The target is bacterial S-adenosylmethionine decarboxylase, an enzyme of polyamine synthesis. The site lies along a β-strand near the end of the chain shown, together with a neighboring helix and loops.

Target sequence: MARDDYKRTEINGIKYYGKHLMLTAVACNENLLSIEKLSMFVKEMIPKIDMVSFGDLVIHRFGEGKEVGISAVQLIVTSAITIHTNDGARDMYLDVFSCKWYDENIIVDMVKEFFAPESMHVANVLRR

Starting design, an 85-residue minibinder: QKVSPDDFSSTFNSIPSLIEFFSALLEQSEDEEQQENARQVLRKLRRYKKKLEKQGPDAEKNYPLVDSRTWEKKGGTRFSVELPQ

Backbone model:
């Protein structure tokens, strides 16, 4: 029995645990300053990418000086979603890690809709 | 079939699949910045593919370390790949 049998994805003989999306959204609108809007964003994203939340959303405003913002963590059955924001810049740092495949373009479209950023950087890594 | 930047796969693509995508994008694009971006990515991918072919039977099954894109409201999408040394 192979020690990594729990890994769901195999591409060309290499097993991967999951996919890690790293998204930076720059110069978002004022919705990024709202715990309520960020909470709605996470709660609406999860079913749209065919995921299931696990436990409560942890979301708090904190930090000091130039780093003041909101941080959120939501477990999903297949891993986790994290968000960190900066109030002054209105920048968002979004991570979506899942061992179940998901369509990242859904997430990109939701970010545009909710936060109307001036630009985004989107990167994906298959996690061995 | 017509290709757009929004068709970039969320599934981790093989080097040959990426070459196909950017070749189609380069051929169809009317944007000089997008054309130059596609050329730069293609040059990296083709050079790396030649390196893989020298390494053995499974070399073409390798994938980039990271693929990414930057989208700008007024500038459109720019792509980048990070390849092993």

At the start, the binder's first strand pairs with the target's, making backbone hydrogen bonds from binder D67, R69, W71 and K73 to target N124, V122, M120 and E118 respectively. All structures here are predicted, and every binding outcome is computed from them, not measured. Each mutant is built on and compared with the reference, the best design so far. Substitutions are always in the binder.

## Mutant 1: F12Y

With F12Y, binding is predicted to improve greatly over the starting design. In this binder loop, phenylalanine packs against target L126, whereas tyrosine has no stable target contact. Binder S10 gains packing against target N124. The added hydroxyl may favor a different loop arrangement, though the contacts hardly explain so large a gain. F12Y is carried forward.

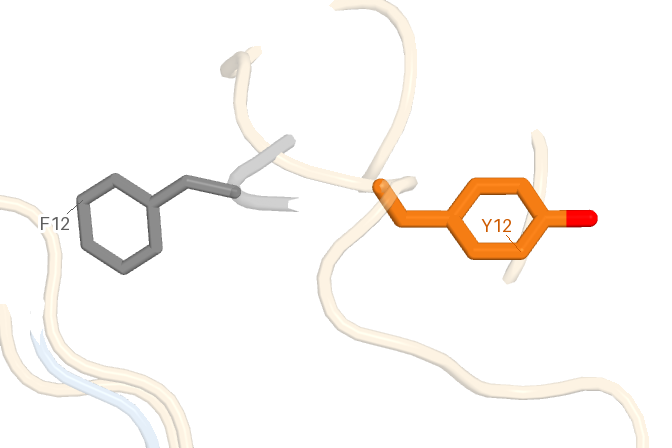
F12Y, with the old binder laid onto the new pose, the old side chain gray and the new one orange; target residues, blue in close-ups, are too distant to be drawn. The close-ups each come from a single predicted structure, whose polar contacts are dashed; the text counts only contacts that most of the models share.

## Mutant 2: R43K

The predicted binding outlook for R43K is negative. The position is in the binder's second helix, where neither arginine nor lysine keeps a contact with the target. The charge is conserved, and the interface offers no explanation for the loss. R43 stays.

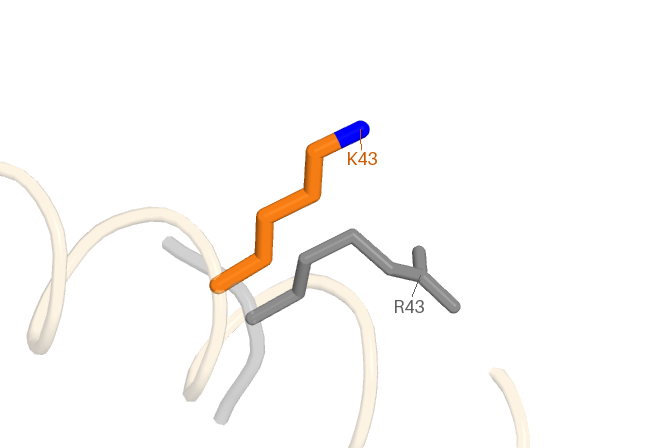
R43K, with no target residue near enough to draw.

## Mutant 3: P64T

For P64T, modelled binding worsens. Proline, in the binder's first strand, has no lasting target contact, and threonine only grazes target V125. Elsewhere, binder D6 gains a backbone hydrogen bond to target N105 and binder N13 packs on target L126, but binder S10 loses its packing on target N124. That trade may be unfavorable, and the reference is unchanged.

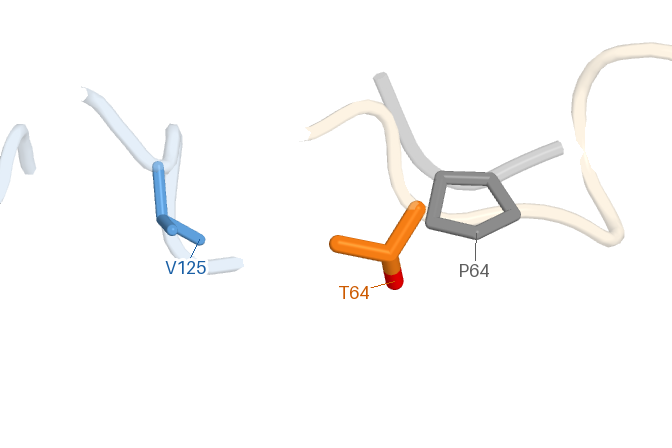
P64T beside target V125.

## Mutant 4: Y12D

Relative to the reference, Y12D is predicted to weaken binding greatly. Neither side chain holds a target contact, yet the pose shifts, and binder S10, N13 and K61 lose their packing on target N124, I11 and I14 respectively. A small charged residue probably cannot support this loop as an aromatic ring does. Y12 stays.

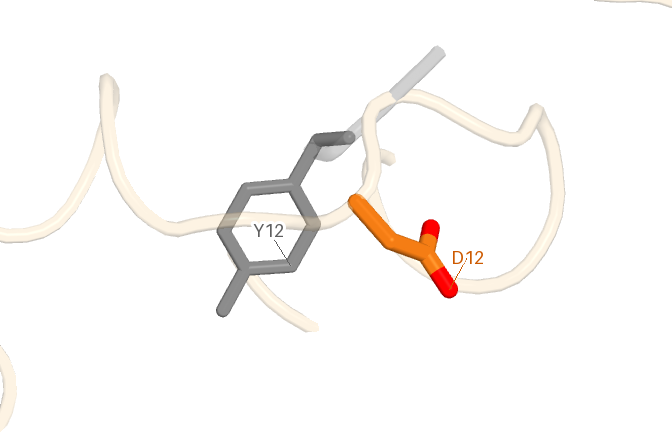
Y12D, with no target residue within drawing range.

## Mutant 5: N13Y+A24K+D67V+E72K

The computed outlook for N13Y+A24K+D67V+E72K is positive. Binder loop position 13 trades packing on target I11 for packing on target N124 and L126, plus a hydrogen bond to the N124 backbone, a combination suited to tyrosine's ring and hydroxyl. In the binder strand, V67 loses the backbone pairing of D67 with target N124 and only brushes target V122, A123 and N124.

Binder K72 packs on target S119 as E72 does, while helix position 24 remains out of contact. Binder S68 gains a hydrogen bond to target H121. Y13 is a plausible contributor, but no substitution is tested alone. All four enter the reference.

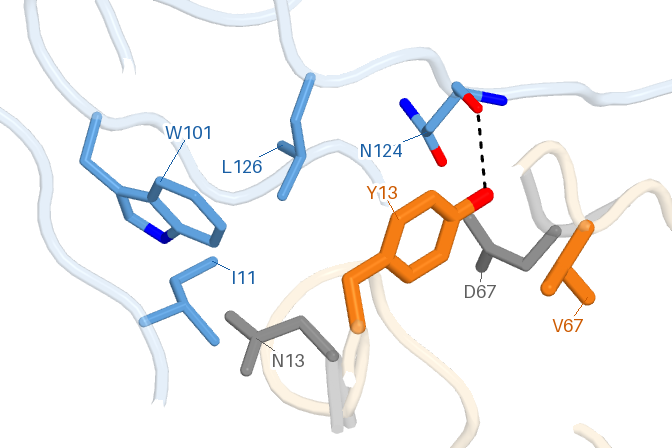
N13Y and D67V with target I11, W101, N124 and L126.

## Mutant 6: S10A+V67L

For S10A+V67L, modelled binding worsens sharply. In the reference, binder S10 hydrogen bonds to target K19 and E104 and packs on target W101 and N124. Alanine retains a backbone bond to E104 and packs on K19 and W101, but has no hydroxyl for the side-chain bonds. Binder L67 restores backbone pairing with target N124.

Binder T11 also loses its packing on target W101, and binder Y13 and S68 lose their bonds to target N124 and H121. The missing hydroxyl is a likely cause, although leucine may share responsibility. Neither substitution is kept.

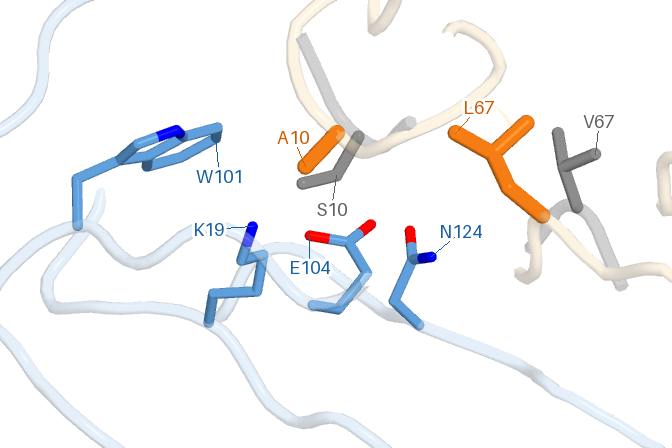
S10A and V67L with target K19, W101, E104 and N124.

## Mutant 7: P64T

Against the current reference, P64T is predicted to improve binding. Proline again has no stable contact, but threonine now hydrogen bonds to R128, the target's last residue, which proline's side chain cannot do. The contrast with mutant 3 suggests that its value depends on the four substitutions adopted in between. P64T is carried forward.

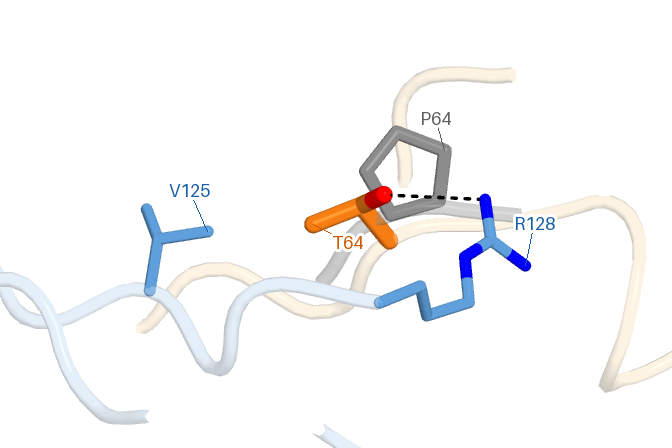
P64T with target V125 and R128.

## Mutant 8: N62D

The predicted outlook for N62D is neutral. Asparagine and aspartate at this binder loop position both make only glancing contact with target R128. A negative charge might be expected to suit arginine, but no salt bridge forms. The reference keeps N62.

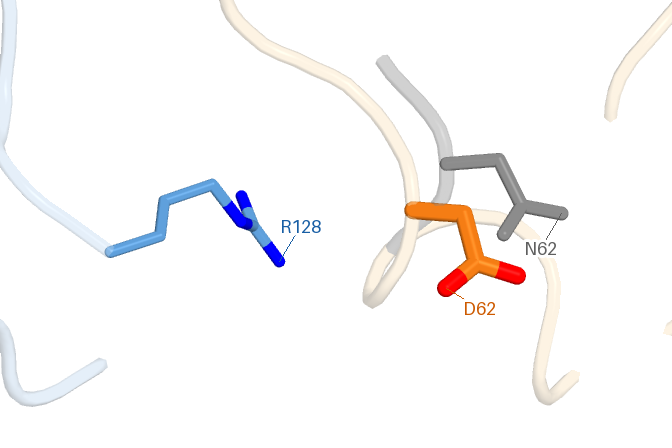
N62D beside target R128.

## Mutant 9: S68V

For S68V, modelled binding falls steeply. Serine in the binder's pairing strand packs on target A123, while the valine mutant has no reliable pose from which to read contacts. Valine generally suits strands, but branching next to the backbone, or the loss of a polar group, may fit poorly here. S68 stays.

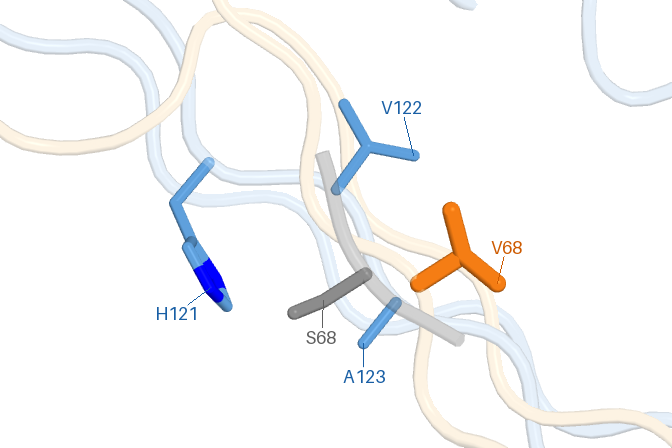
S68V, laid onto the earlier design's pose, with target H121, V122 and A123.

## Mutant 10: S9Y+S10G+V66L+K72F

Relative to the reference, S9Y+S10G+V66L+K72F is predicted to reduce binding. Binder S9 only skims target E104 and N105, whereas Y9 packs on target E104, V122 and N124 and bonds to the V122 backbone. Binder G10 loses all of serine's contacts. In the binder strand, L66 touches the target as lightly as V66, and F72 packs on target S119, which K72 just brushes.

The loop's other contacts rearrange: binder Y13 exchanges its bond to target N124 for contacts with target W101 and E104, D6 replaces F8 as the backbone partner of target N105, and T11 leaves target W101. As in mutant 6, losing S10 may outweigh the gains, though its effect is not isolated. None is kept.

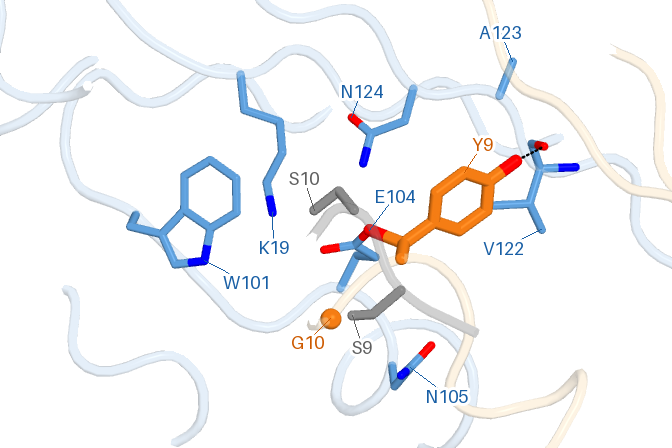
S9Y and S10G with target K19, W101, E104, N105, V122, A123 and N124.

## Mutant 11: E60I+V67P+R69G+K73E

The computed outlook for E60I+V67P+R69G+K73E is strongly negative, and the complex cannot be modelled with confidence. In the reference, binder E60 and V67 touch the target only lightly. Binder R69 hydrogen bonds to target N105 and both pairs with and packs on target V122. Binder K73 pairs with target E118 and forms a salt bridge to it.

Proline lacks the backbone NH used in strand pairing, glycine removes arginine's side chain and adds flexibility, and glutamate would face a like charge. Any of these could contribute, and isoleucine's effect is unknown. The reference stands.

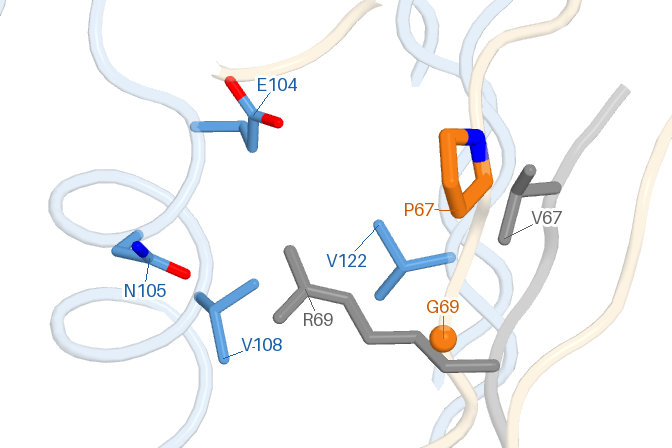
R69G and V67P with target E104, N105, V108 and V122.

## Mutant 12: W71E

For W71E, modelled binding worsens. Tryptophan in the binder strand packs against target K112, P117, S119 and M120. Glutamate keeps the packing and backbone pairing with M120 and forms a salt bridge to K112, but loses the other packing. Binder T11 also leaves target W101. A charge pair apparently cannot replace the broad ring, so W71 stays.

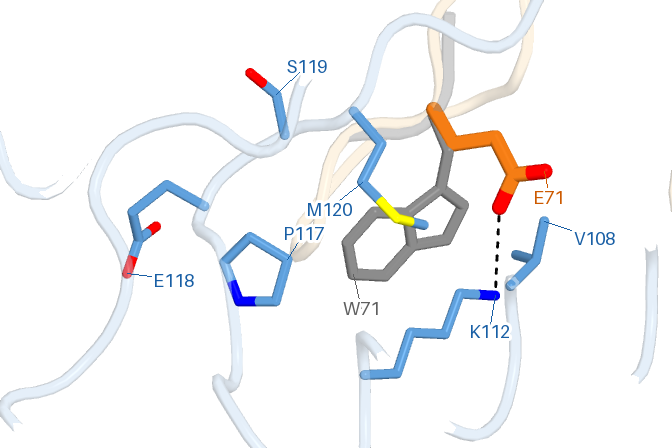
W71E with target V108, K112, P117, E118, S119 and M120.

## Mutant 13: T11N

With T11N, predicted binding is about level with the reference. Threonine in the binder loop packs on target W101, while asparagine hydrogen bonds to it. Tryptophan offers both a nonpolar face and a polar NH, and the two kinds of contact seem to serve similarly. T11 is retained.

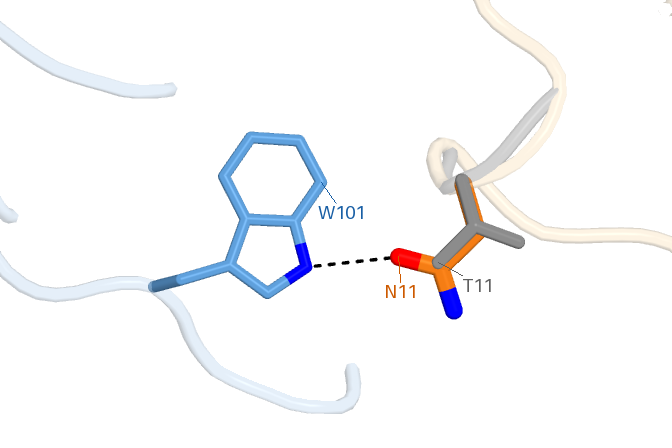
T11N beside target W101.

## Mutant 14: F8S

The predicted outlook for F8S is negative. Binder F8 makes a backbone hydrogen bond to target N105, whereas serine instead packs on target D103. Binder Y13 gains contacts with target K19, W101 and E104, but binder S10 loses its hydrogen bonds to K19 and E104. Phenylalanine may help hold the loop where S10 can make those bonds. F8 stays.

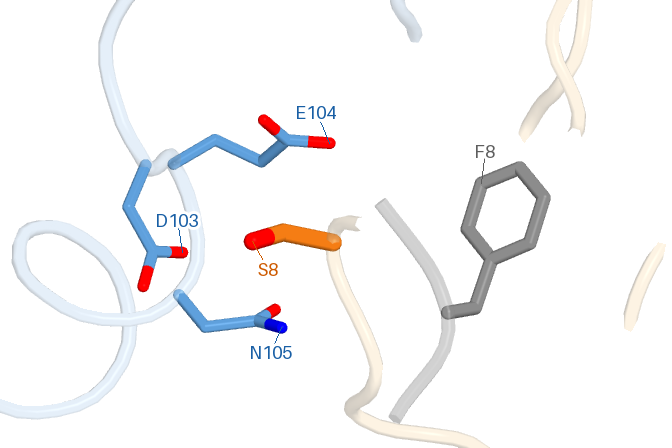
F8S, with the old binder laid onto the new pose, beside target D103, E104 and N105.

## Mutant 15: F8L

For F8L, modelled binding declines. Leucine loses the backbone bond to target N105 and has no stable target contact. Binder Y13 gains a bond to target E104 and binder V67 pairs with target N124, but the same S10 bonds disappear as in mutant 14. Hydrophobicity alone seems insufficient, pointing to phenylalanine's size or shape. The reference is unchanged.

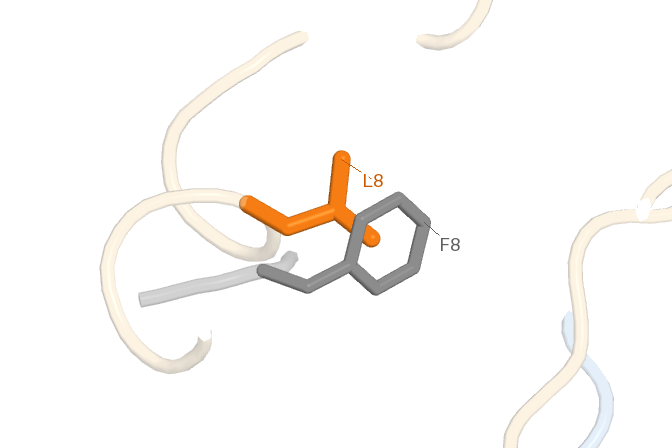
F8L, with no target residue close enough to appear.

## Mutant 16: S68N

Relative to the reference, S68N leaves predicted binding essentially unchanged. Serine's packing on target A123 gives way to light contact with target V122 and A123, and binder T70 gains a hydrogen bond to target H121. Asparagine is no smaller than valine, so polarity or branching probably explains mutant 9 better than size does. S68 is retained.

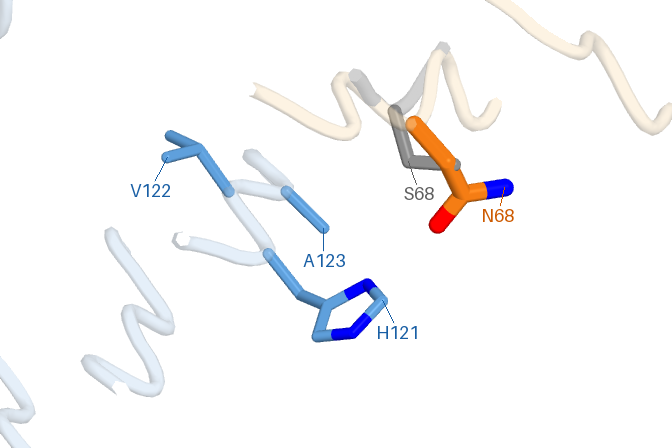
S68N with target H121, V122 and A123.

## Mutant 17: W71F

The computed outlook for W71F is negative. Phenylalanine keeps the packing and backbone pairing with target M120 and also packs on target V108 and V122, but gives up tryptophan's contacts with target K112, P117 and S119. Together with W71E, this suggests that the reach of the larger ring matters. W71 stays.

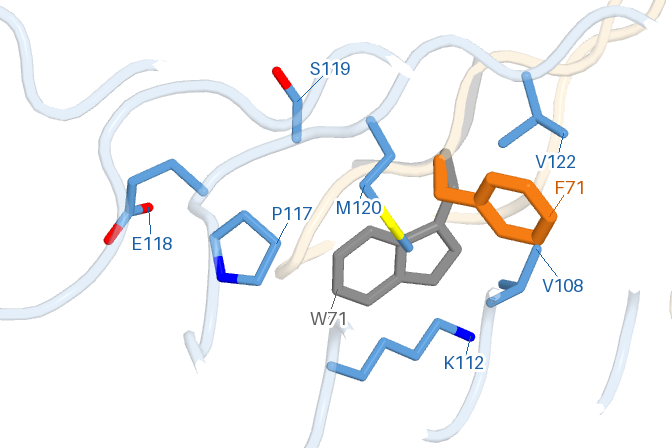
W71F with target V108, K112, P117, E118, S119, M120 and V122.

## Mutant 18: S17N+P84F

For S17N+P84F, modelled binding improves. Position 17 is in the binder's first helix and position 84 in its second strand, and neither holds a target contact before or after. An effect on the binder's own fold is possible, but the contacts neither explain the gain nor separate the two substitutions. Both are carried forward.

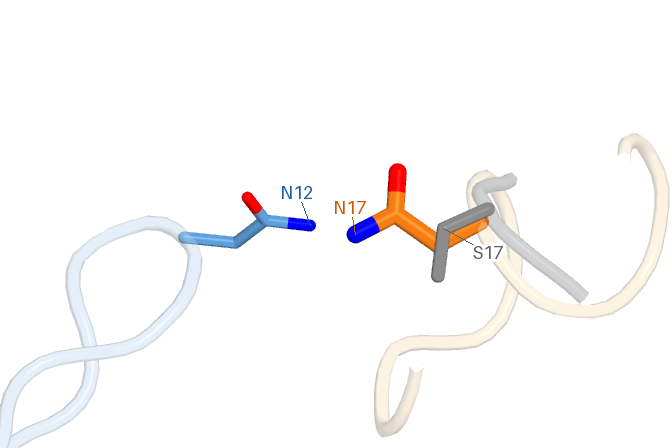
S17N with target N12.

## The final design

The best design overall carries F12Y+N13Y+S17N+A24K+P64T+D67V+E72K+P84F. It has a confidently modelled interface and is predicted to bind far better than the start.

Final sequence: QKVSPDDFSSTYYSIPNLIEFFSKLLEQSEDEEQQENARQVLRKLRRYKKKLEKQGPDAEKNYTLVVSRTWKKKGGTRFSVELFQ

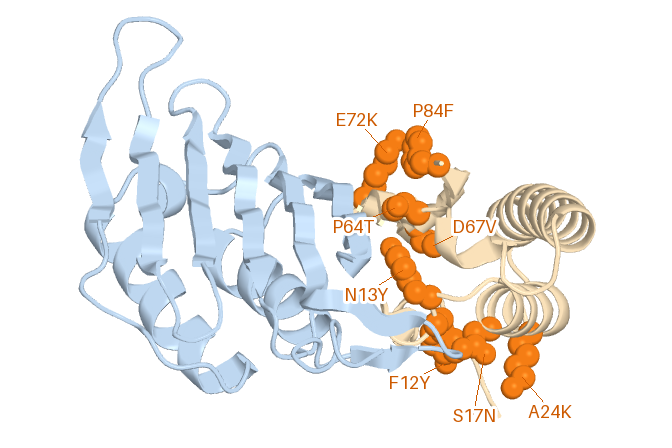
The whole final complex, with the target pale blue, the binder pale orange and side chains that differ from the start as orange spheres.

## What the target wants

The predictions favor a binder strand paired with the target's E118 to V122 stretch. Binder position 71 does best with tryptophan, spanning target K112, P117, S119 and M120. Binder R69 reaches target N105 and K73 pairs its positive charge with target E118, though neither is tested alone. Position 68 accepts polar serine or asparagine.

They also favor a binder loop that places the S10 hydroxyl by target K19 and E104, and Y13 against target N124 and L126. Phenylalanine at 8 and tyrosine at 12 appear to support that loop, while threonine or asparagine at 11 suits target W101. Threonine at 64 helps only in the later background, and in the final model it is the backbones of binder K61 and Y63 that bond to target R128.

The predictions argue against aspartate at binder position 12, valine at 68, lysine at 43 and smaller side chains at 8 or 71. On the evidence of combined substitutions only, they also disfavor removing the S10 hydroxyl, putting proline or glycine in the pairing strand, and reversing the charge at 73.